A nanobody against a SpoIIAA-like protein

The starting design is a 117-residue nanobody that sits across two helices and their adjoining loops on a SpoIIAA-like protein from Sphingomonadaceae.

Target: MYTARFHHDHQLLDIAWHRLFTPAEVAAYTHDITARFLAEKFRPGYRLLIDMAGCGGPQPQETLAAFRDNMRLFPKASRIAIVATGAVQRRQVTRVMTQPYLRLFDHAAAARAWLTGAAD

Starting nanobody: QLQLVESGGGLVQAGGSLRLSCTASGSTIVMGWFRQGPGKEREFVASIHVSSGRTYYVDSVKGRFTISRDNAKNTLYLQMNSLKSEDTAVYYCAALAEGGGFAEQHWGKGTRVTVSS

Modelled complex:
């Protein structure tokens, strides 16, 4: 369903979604990740990558809204990068996720460069 | 500000049981237990998601420890059975709670568990 890696050297939470989610799966995902925040001692100001390129298609809009709403259960990231391919998927994300510290990318290498850049 | 108050630590013989409690002063999203043994880093033990009741355990405690919560009392429990000397640690209650538009982490002061041979 997804993979998540907590990189302590850069305070980078690296999440890749591997398929489409149901609302119940969004809740389970949120619980699994939030439990790991405590264990990994990630603090506000961390960097968040969410790579959607491997999902096999755009997430439904109600599912993206559930992800957005559940992000209020996470500590505050200082930068969020979303990797999304295709104009439709990118536009759906932009309509749903409006944080000023969020940027969209079409591939993970550019996203990682921005998240770990010294410009912070 | 959310307060987390642990109790129930103490000295117990190997093979024995002990129940830890942690009372939260307000609403929480996730609660859990961590421990720090002598000369070791703090490690995750168990967590419970408040609204769903879903639980998670580190492998070394599965089948021996049970996390639970009394929602009416905002109280988290850790039932520790079949205790081993390697379970000796300071046990910390931790929580993720809503605040300021984002979740915030909170920690208790810890309660000491000593398992003797």
């Amino acid at each position: 369903m997804y993979t998540a890696r907590f990189h302590h050297d850069h305070q980078l939470l690296d999440i890749a979604w591997h398929r489409l989610f149901t609302p119940a799966e969004v809740a389970a995902y949120t619980h699994d990740i939030t439990a790991r925040f405590l264990a990994e001692k990630f603090r506000p100001g961390y960097r968040l990558l969410i790579d959607m390129a491997g999902c096999g298609g755009p997430q439904p809009q109600e599912t993206l809204a559930a992800f957005r709403d559940n992000m209020r259960l996470f500590p505050k990231a200082s930068r969020i990068a979303i990797v999304a391919t295709g104009a439709v998927q990118r536009r759906q994300v932009t309509r749903v996720m409006t944080q000023p510290y969020l940027r969209l990318f079409d591939h993970a290498a550019a996203a990682r460069a921005w998240l770990t850049g010294a410009a912070d | 500000q959310l307060q987390l108050v642990e109790s129930g630590g103490g000295l117990v013989q190997a093979g024995g049981s002990l129940r830890l409690s942690c009372t939260a002063s307000g609403s929480t999203i996730v609660m859990g237990w961590f421990r720090q043994g002598p000369g070791k880093e703090r490690e995750f033990v168990a967590s419970i998601h408040v609204s769903s009741g879903r639980t998670y355990y580190v492998d070394s405690v599965k089948g021996r420890f049970t996390i639970s919560r009394d929602n009416a009392k905002n109280t988290l429990y850790l039932q520790m059975n079949s205790l081993k000397s390697e379970d000796t640690a300071v046990y910390y209650c931790a929580a993720l709670a809503e605040g300021g538009g984002f979740a915030e982490q909170h920690w208790g002061k810890g309660t000491r568990v000593t398992v003797s041979s």

Numbering runs sequentially along each chain, without an antibody scheme. The nanobody covers the target helix spanning H31 to A39 and reaches over to the target's R72 to K76 segment, where its A103 makes backbone hydrogen bonds with R72 and F74. All structures and effects on binding here are computed, not measured.

The first variant, L96K, replaces a leucine lying against target L38 and P75. It is predicted to bind more weakly than the start, and no reliable pose emerges. A charge is probably unwelcome between these nonpolar side chains.

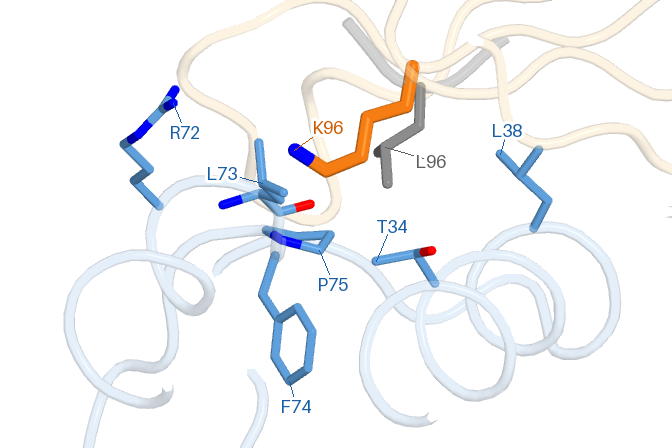
L96K overlaid on the earlier pose near target L38 and P75, with the old side chain gray, the new one orange and target residues blue. The close-ups each come from a single predicted structure, whose polar contacts are dashed; the text counts only contacts that most of the models share.

R54P changes an arginine that only grazes target D32. Computed binding goes up, and this becomes the running best. The proline has no consistent contact with the target, so contacts don't explain the gain; it may stiffen its loop.

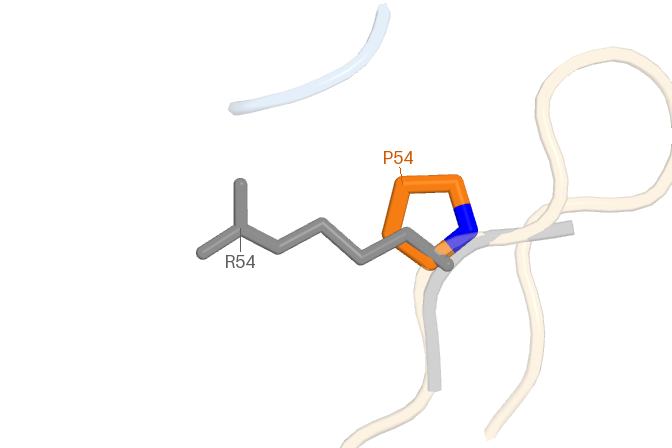
R54P with the two binders superimposed and no target residue close enough to draw.

G32E puts glutamate in place of a glycine just within reach of target L38. The variant is a far poorer predicted binder and cannot be placed with confidence. There is likely little room for a side chain here, especially a charged one.

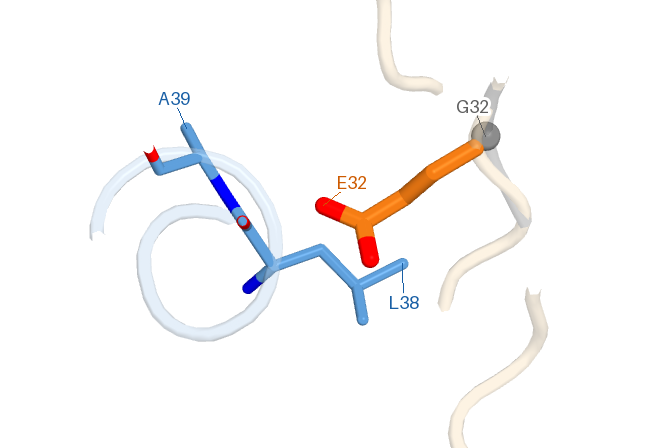
G32E overlaid on the earlier pose, with target L38 and A39.

H49T exchanges a histidine that rests on target H31 and A35 and hydrogen-bonds to T34. Computed binding drops sharply, leaving the pose uncertain. Threonine may be too short to make the same hydrogen bond.

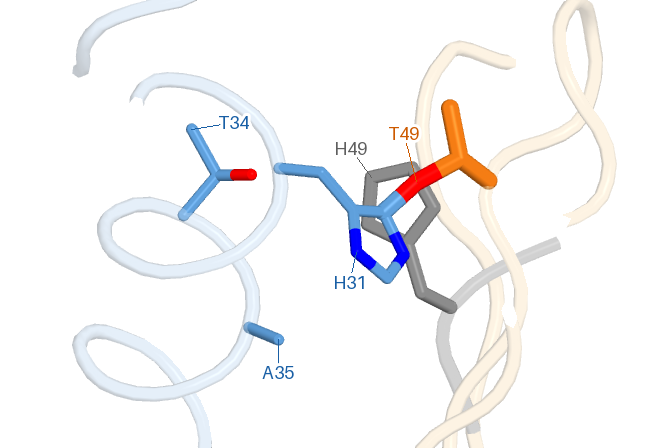
H49T beside target H31, T34 and A35.

F102G removes a ring that lies along target K76. The predicted effect is strongly negative, with no dependable pose. Glycine presumably gives up the packing against the lysine and loosens the loop as well.

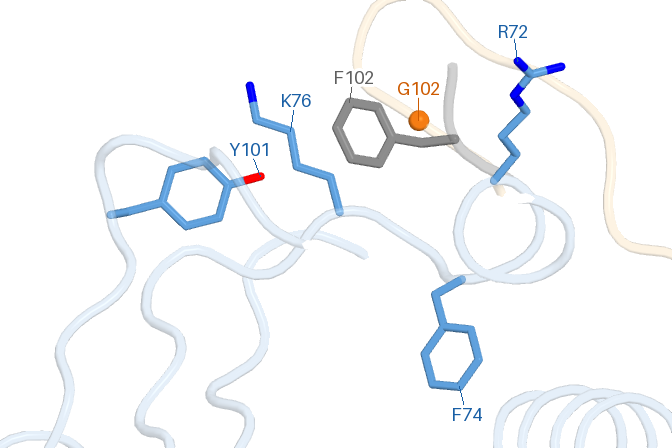
F102G with target R72, F74, K76 and Y101.

F102Y adds a hydroxyl to that same ring beside target K76. This variant is predicted to bind more tightly, and the mutation joins R54P in the running best. Tyrosine keeps the K76 contact and adds a hydrogen bond to target Y101, a plausible source of the gain. The nanobody's L96 also picks up target F37.

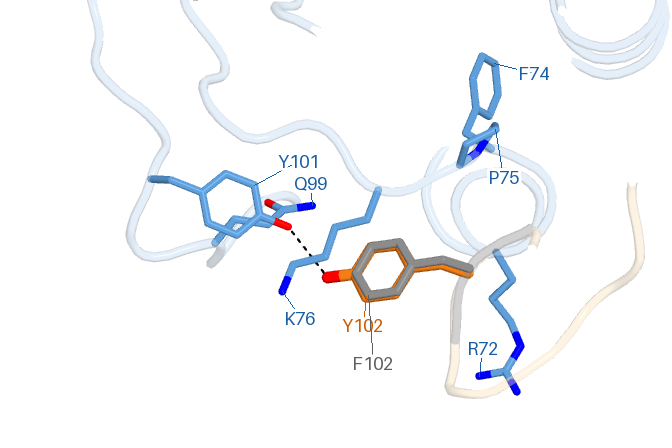
F102Y with target K76, Y101 and their neighbors.

Y102R then replaces the tyrosine touching target K76 and Y101. It is predicted to diminish binding greatly, and no convincing complex forms. Arginine lacks the ring and brings a positive charge near the lysine, either of which could hurt.

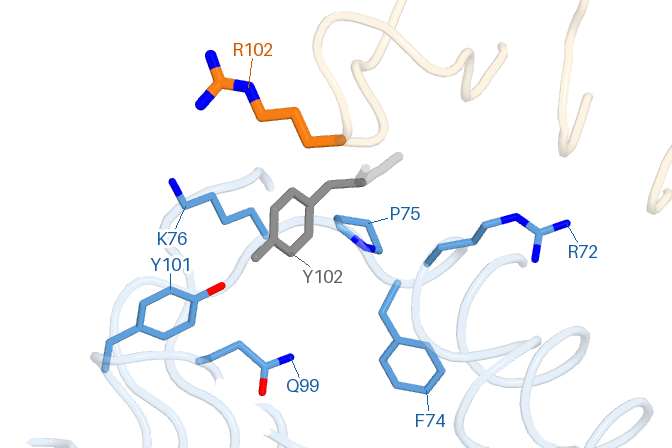
Y102R near target K76, Q99 and Y101.

G101P alters a nanobody glycine that brushes target R72. Computed binding is essentially unchanged, so glycine stays. Proline only skims target M71 and R72, apparently adding little.

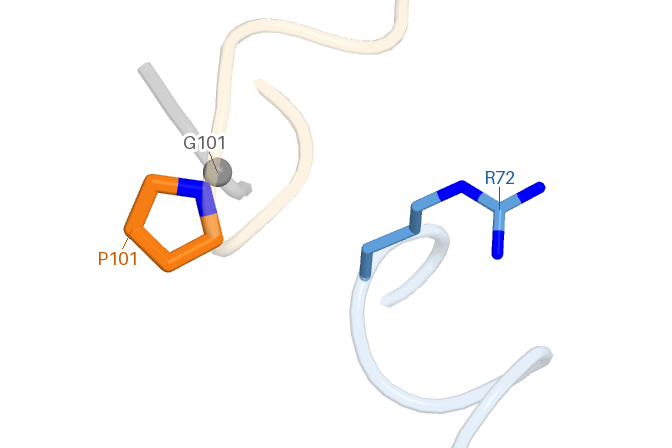
G101P next to target R72.

Q105L swaps a glutamine that leans on target L38. The result is a better predicted binder, and the mutation is carried forward. Leucine settles against target P44, and the nanobody's F44 gains target K41, while its Y102 loses the hydrogen bond to target Y101. Better nonpolar packing seems to outweigh that loss, which suggests the bond is dispensable.

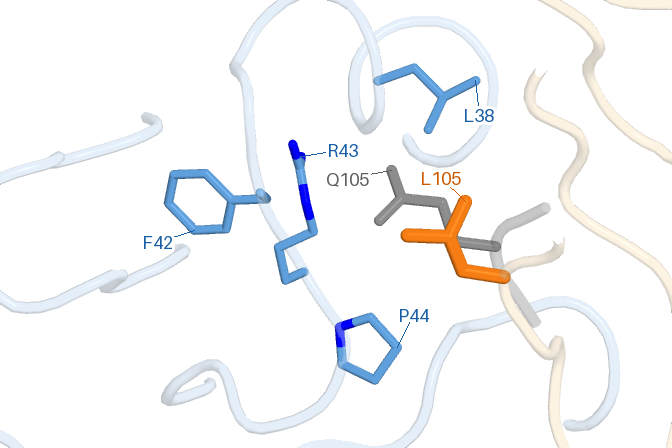
Q105L among target L38, F42, R43 and P44.

S52T adds a methyl group to a serine in contact with target H31. The predicted effect is neutral, and the running best keeps serine. Threonine meets the same histidine and finds no additional partner.

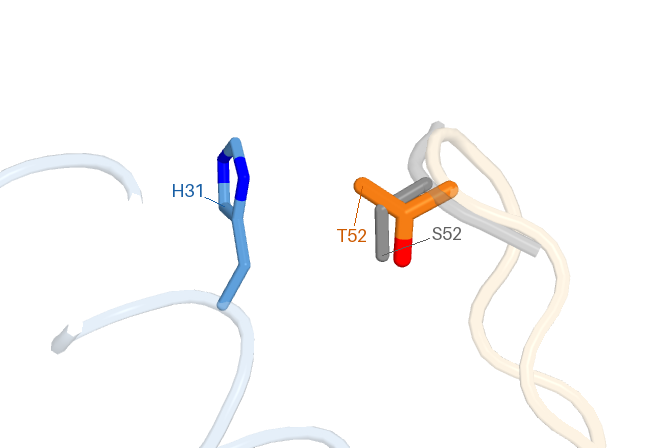
S52T beside target H31.

H49I revisits the histidine, which now touches target H31, T34 and A35 and still hydrogen-bonds to T34. The variant is predicted to bind much more weakly. Isoleucine retains H31 and A35 but loses T34. Other contacts shift too: the nanobody's V30, R42 and L96 gain partners, while its F44 loses target L38 and K41 and its Y56 loses target A39. Together with H49T, this suggests that histidine's shape and polar reach help seat the nanobody on the helix.

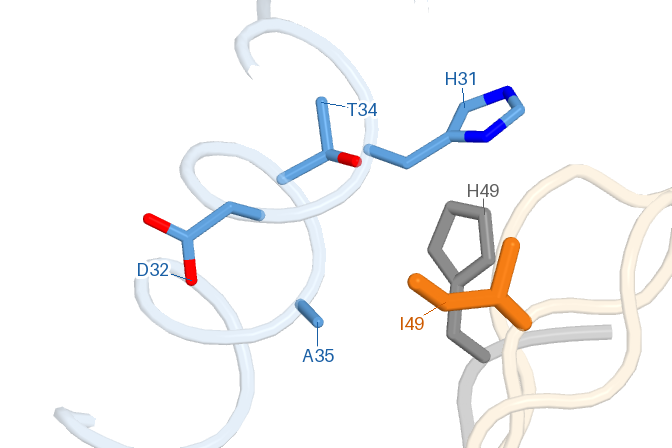
H49I with target H31, D32, T34 and A35.

S47R enlarges a serine in marginal contact with target A35, L38 and A39. Computed binding goes down steeply, and the nanobody has no well-defined placement. Arginine probably cannot fit where the helix passes so close.

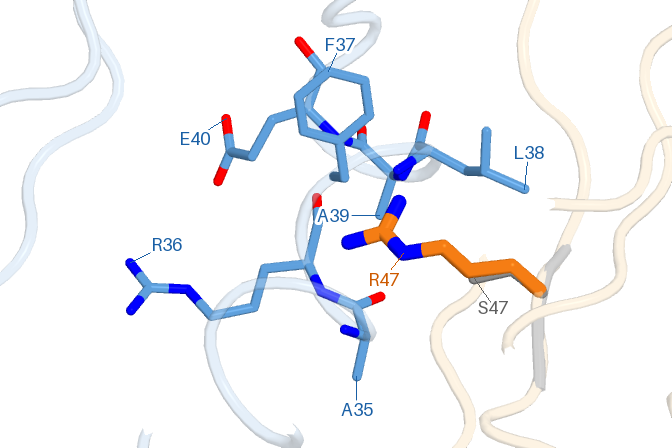
S47R overlaid on the earlier pose, with target A35 through E40.

Y56D replaces a ring spread over target A35, R36 and A39. This is a much poorer predicted binder, without a trustworthy pose. Although aspartate could in principle pair with R36, it likely cannot replace the broad cover that tyrosine gives the two alanines.

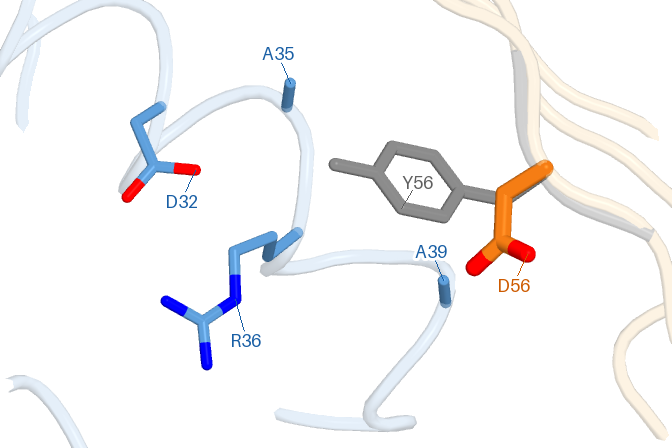
Y56D overlaid on the earlier pose, with target D32, A35, R36 and A39.

E98L changes a glutamate that lies against target R72 and L73 and forms a salt bridge with R72. The predicted effect is large and negative. Leucine still touches R72, but the salt bridge is gone, and both this position and the nanobody's A103 lose their packing with L73. The missing charge pair is the likeliest cause.

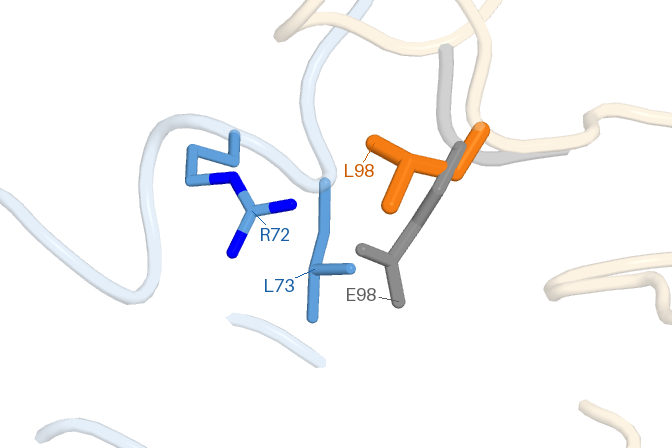
E98L with target R72 and L73.

S51Q lengthens a serine that scarcely reaches target H31. Predicted binding stays about level, and the mutation is not kept. Glutamine does hydrogen-bond to H31, but such a bond may only repay the cost of displacing water and ordering a flexible side chain.

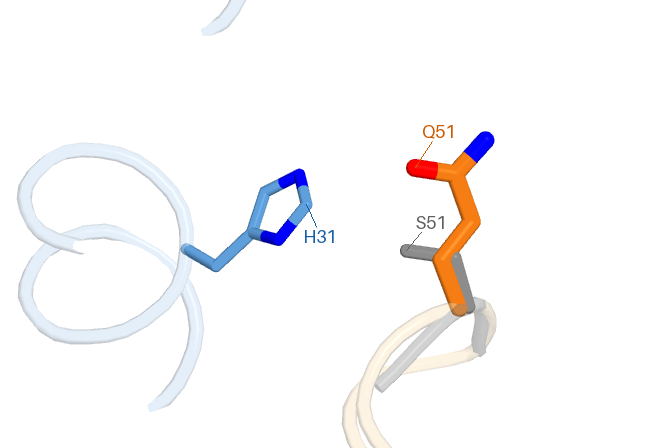
S51Q next to target H31.

E98Y puts an aromatic ring in place of the glutamate that pairs with target R72 and touches L73. Computed binding falls far below that of the running best. Tyrosine contacts R72 without the salt bridge or the L73 contact. The nanobody's V30, F34 and R42 gain contacts, while its F44, Y56 and L105 lose target K41, A39 and P44, respectively. As with leucine, bulk appears to be no substitute for charge.

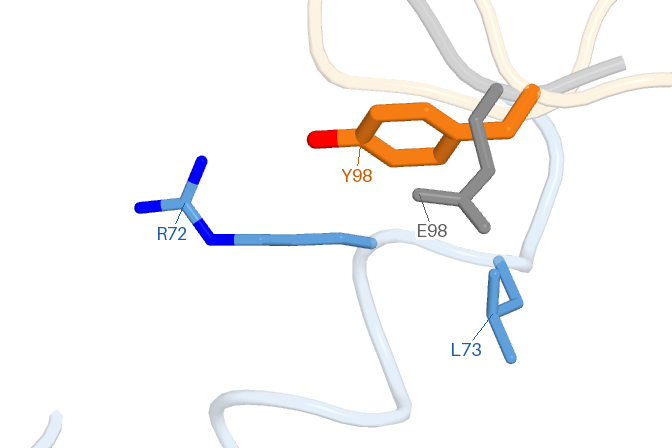
E98Y with target R72 and L73.

V30E replaces a valine nestled against target T34 and L38. It is predicted to diminish binding severely, and the pose is left in doubt. Burying a carboxylate against the leucine is probably too costly.

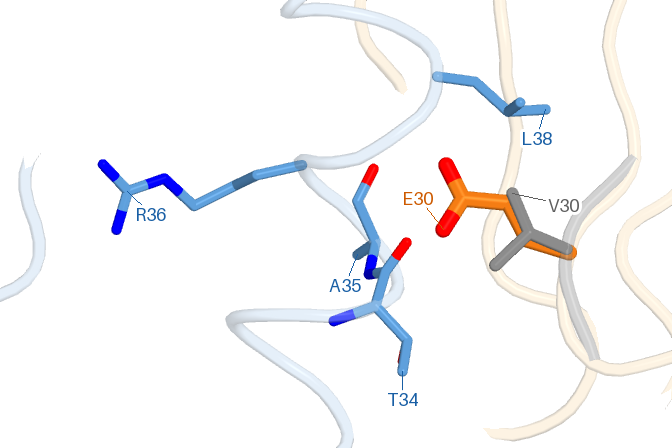
V30E overlaid on the earlier pose, with target T34, A35, R36 and L38.

The best design overall carries R54P, F102Y and Q105L. It is predicted to bind far more tightly than the start, though its modelled interface is only moderately confident.

Final nanobody: QLQLVESGGGLVQAGGSLRLSCTASGSTIVMGWFRQGPGKEREFVASIHVSSGPTYYVDSVKGRFTISRDNAKNTLYLQMNSLKSEDTAVYYCAALAEGGGYAELHWGKGTRVTVSS

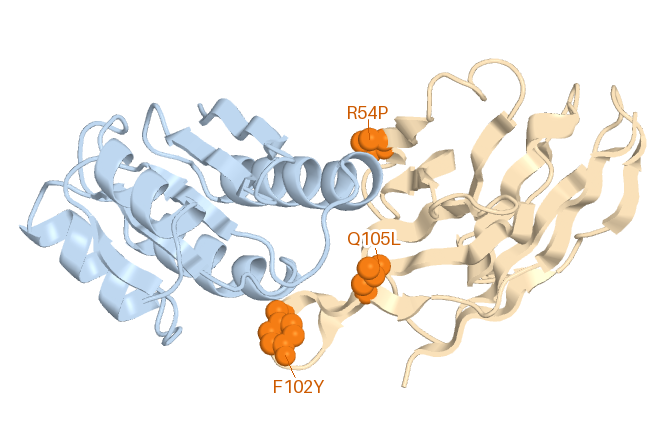
The final complex, with the target pale blue, the nanobody pale orange and the side chains of P54, Y102 and L105 as orange spheres.

The predictions favor a binder that covers the target helix around A35, L38 and A39 with nonpolar and aromatic side chains, here V30 and Y56, along with F34 and F44, which are not varied. They favor histidine at nanobody position 49 to reach target T34, and small residues at its positions 32 and 47. Further along the nanobody, they favor leucines at 96 and 105 against target P75 and P44, glutamate at 98 for target R72, and a ring at 102, preferably tyrosine, against target K76. The backbone of the nanobody's A103 pairs with target R72 and F74 in both the starting and final designs.

At the nanobody's margins, proline at 54 is predicted to help, and positions 51, 52 and 101 tolerate the mutations tried. The changes to avoid, by these predictions, are introducing charge at nanobody positions 30, 32, 47, 56, 96 or 102, removing the rings at 49, 56 or 102, and trading the salt bridge at 98 for uncharged bulk.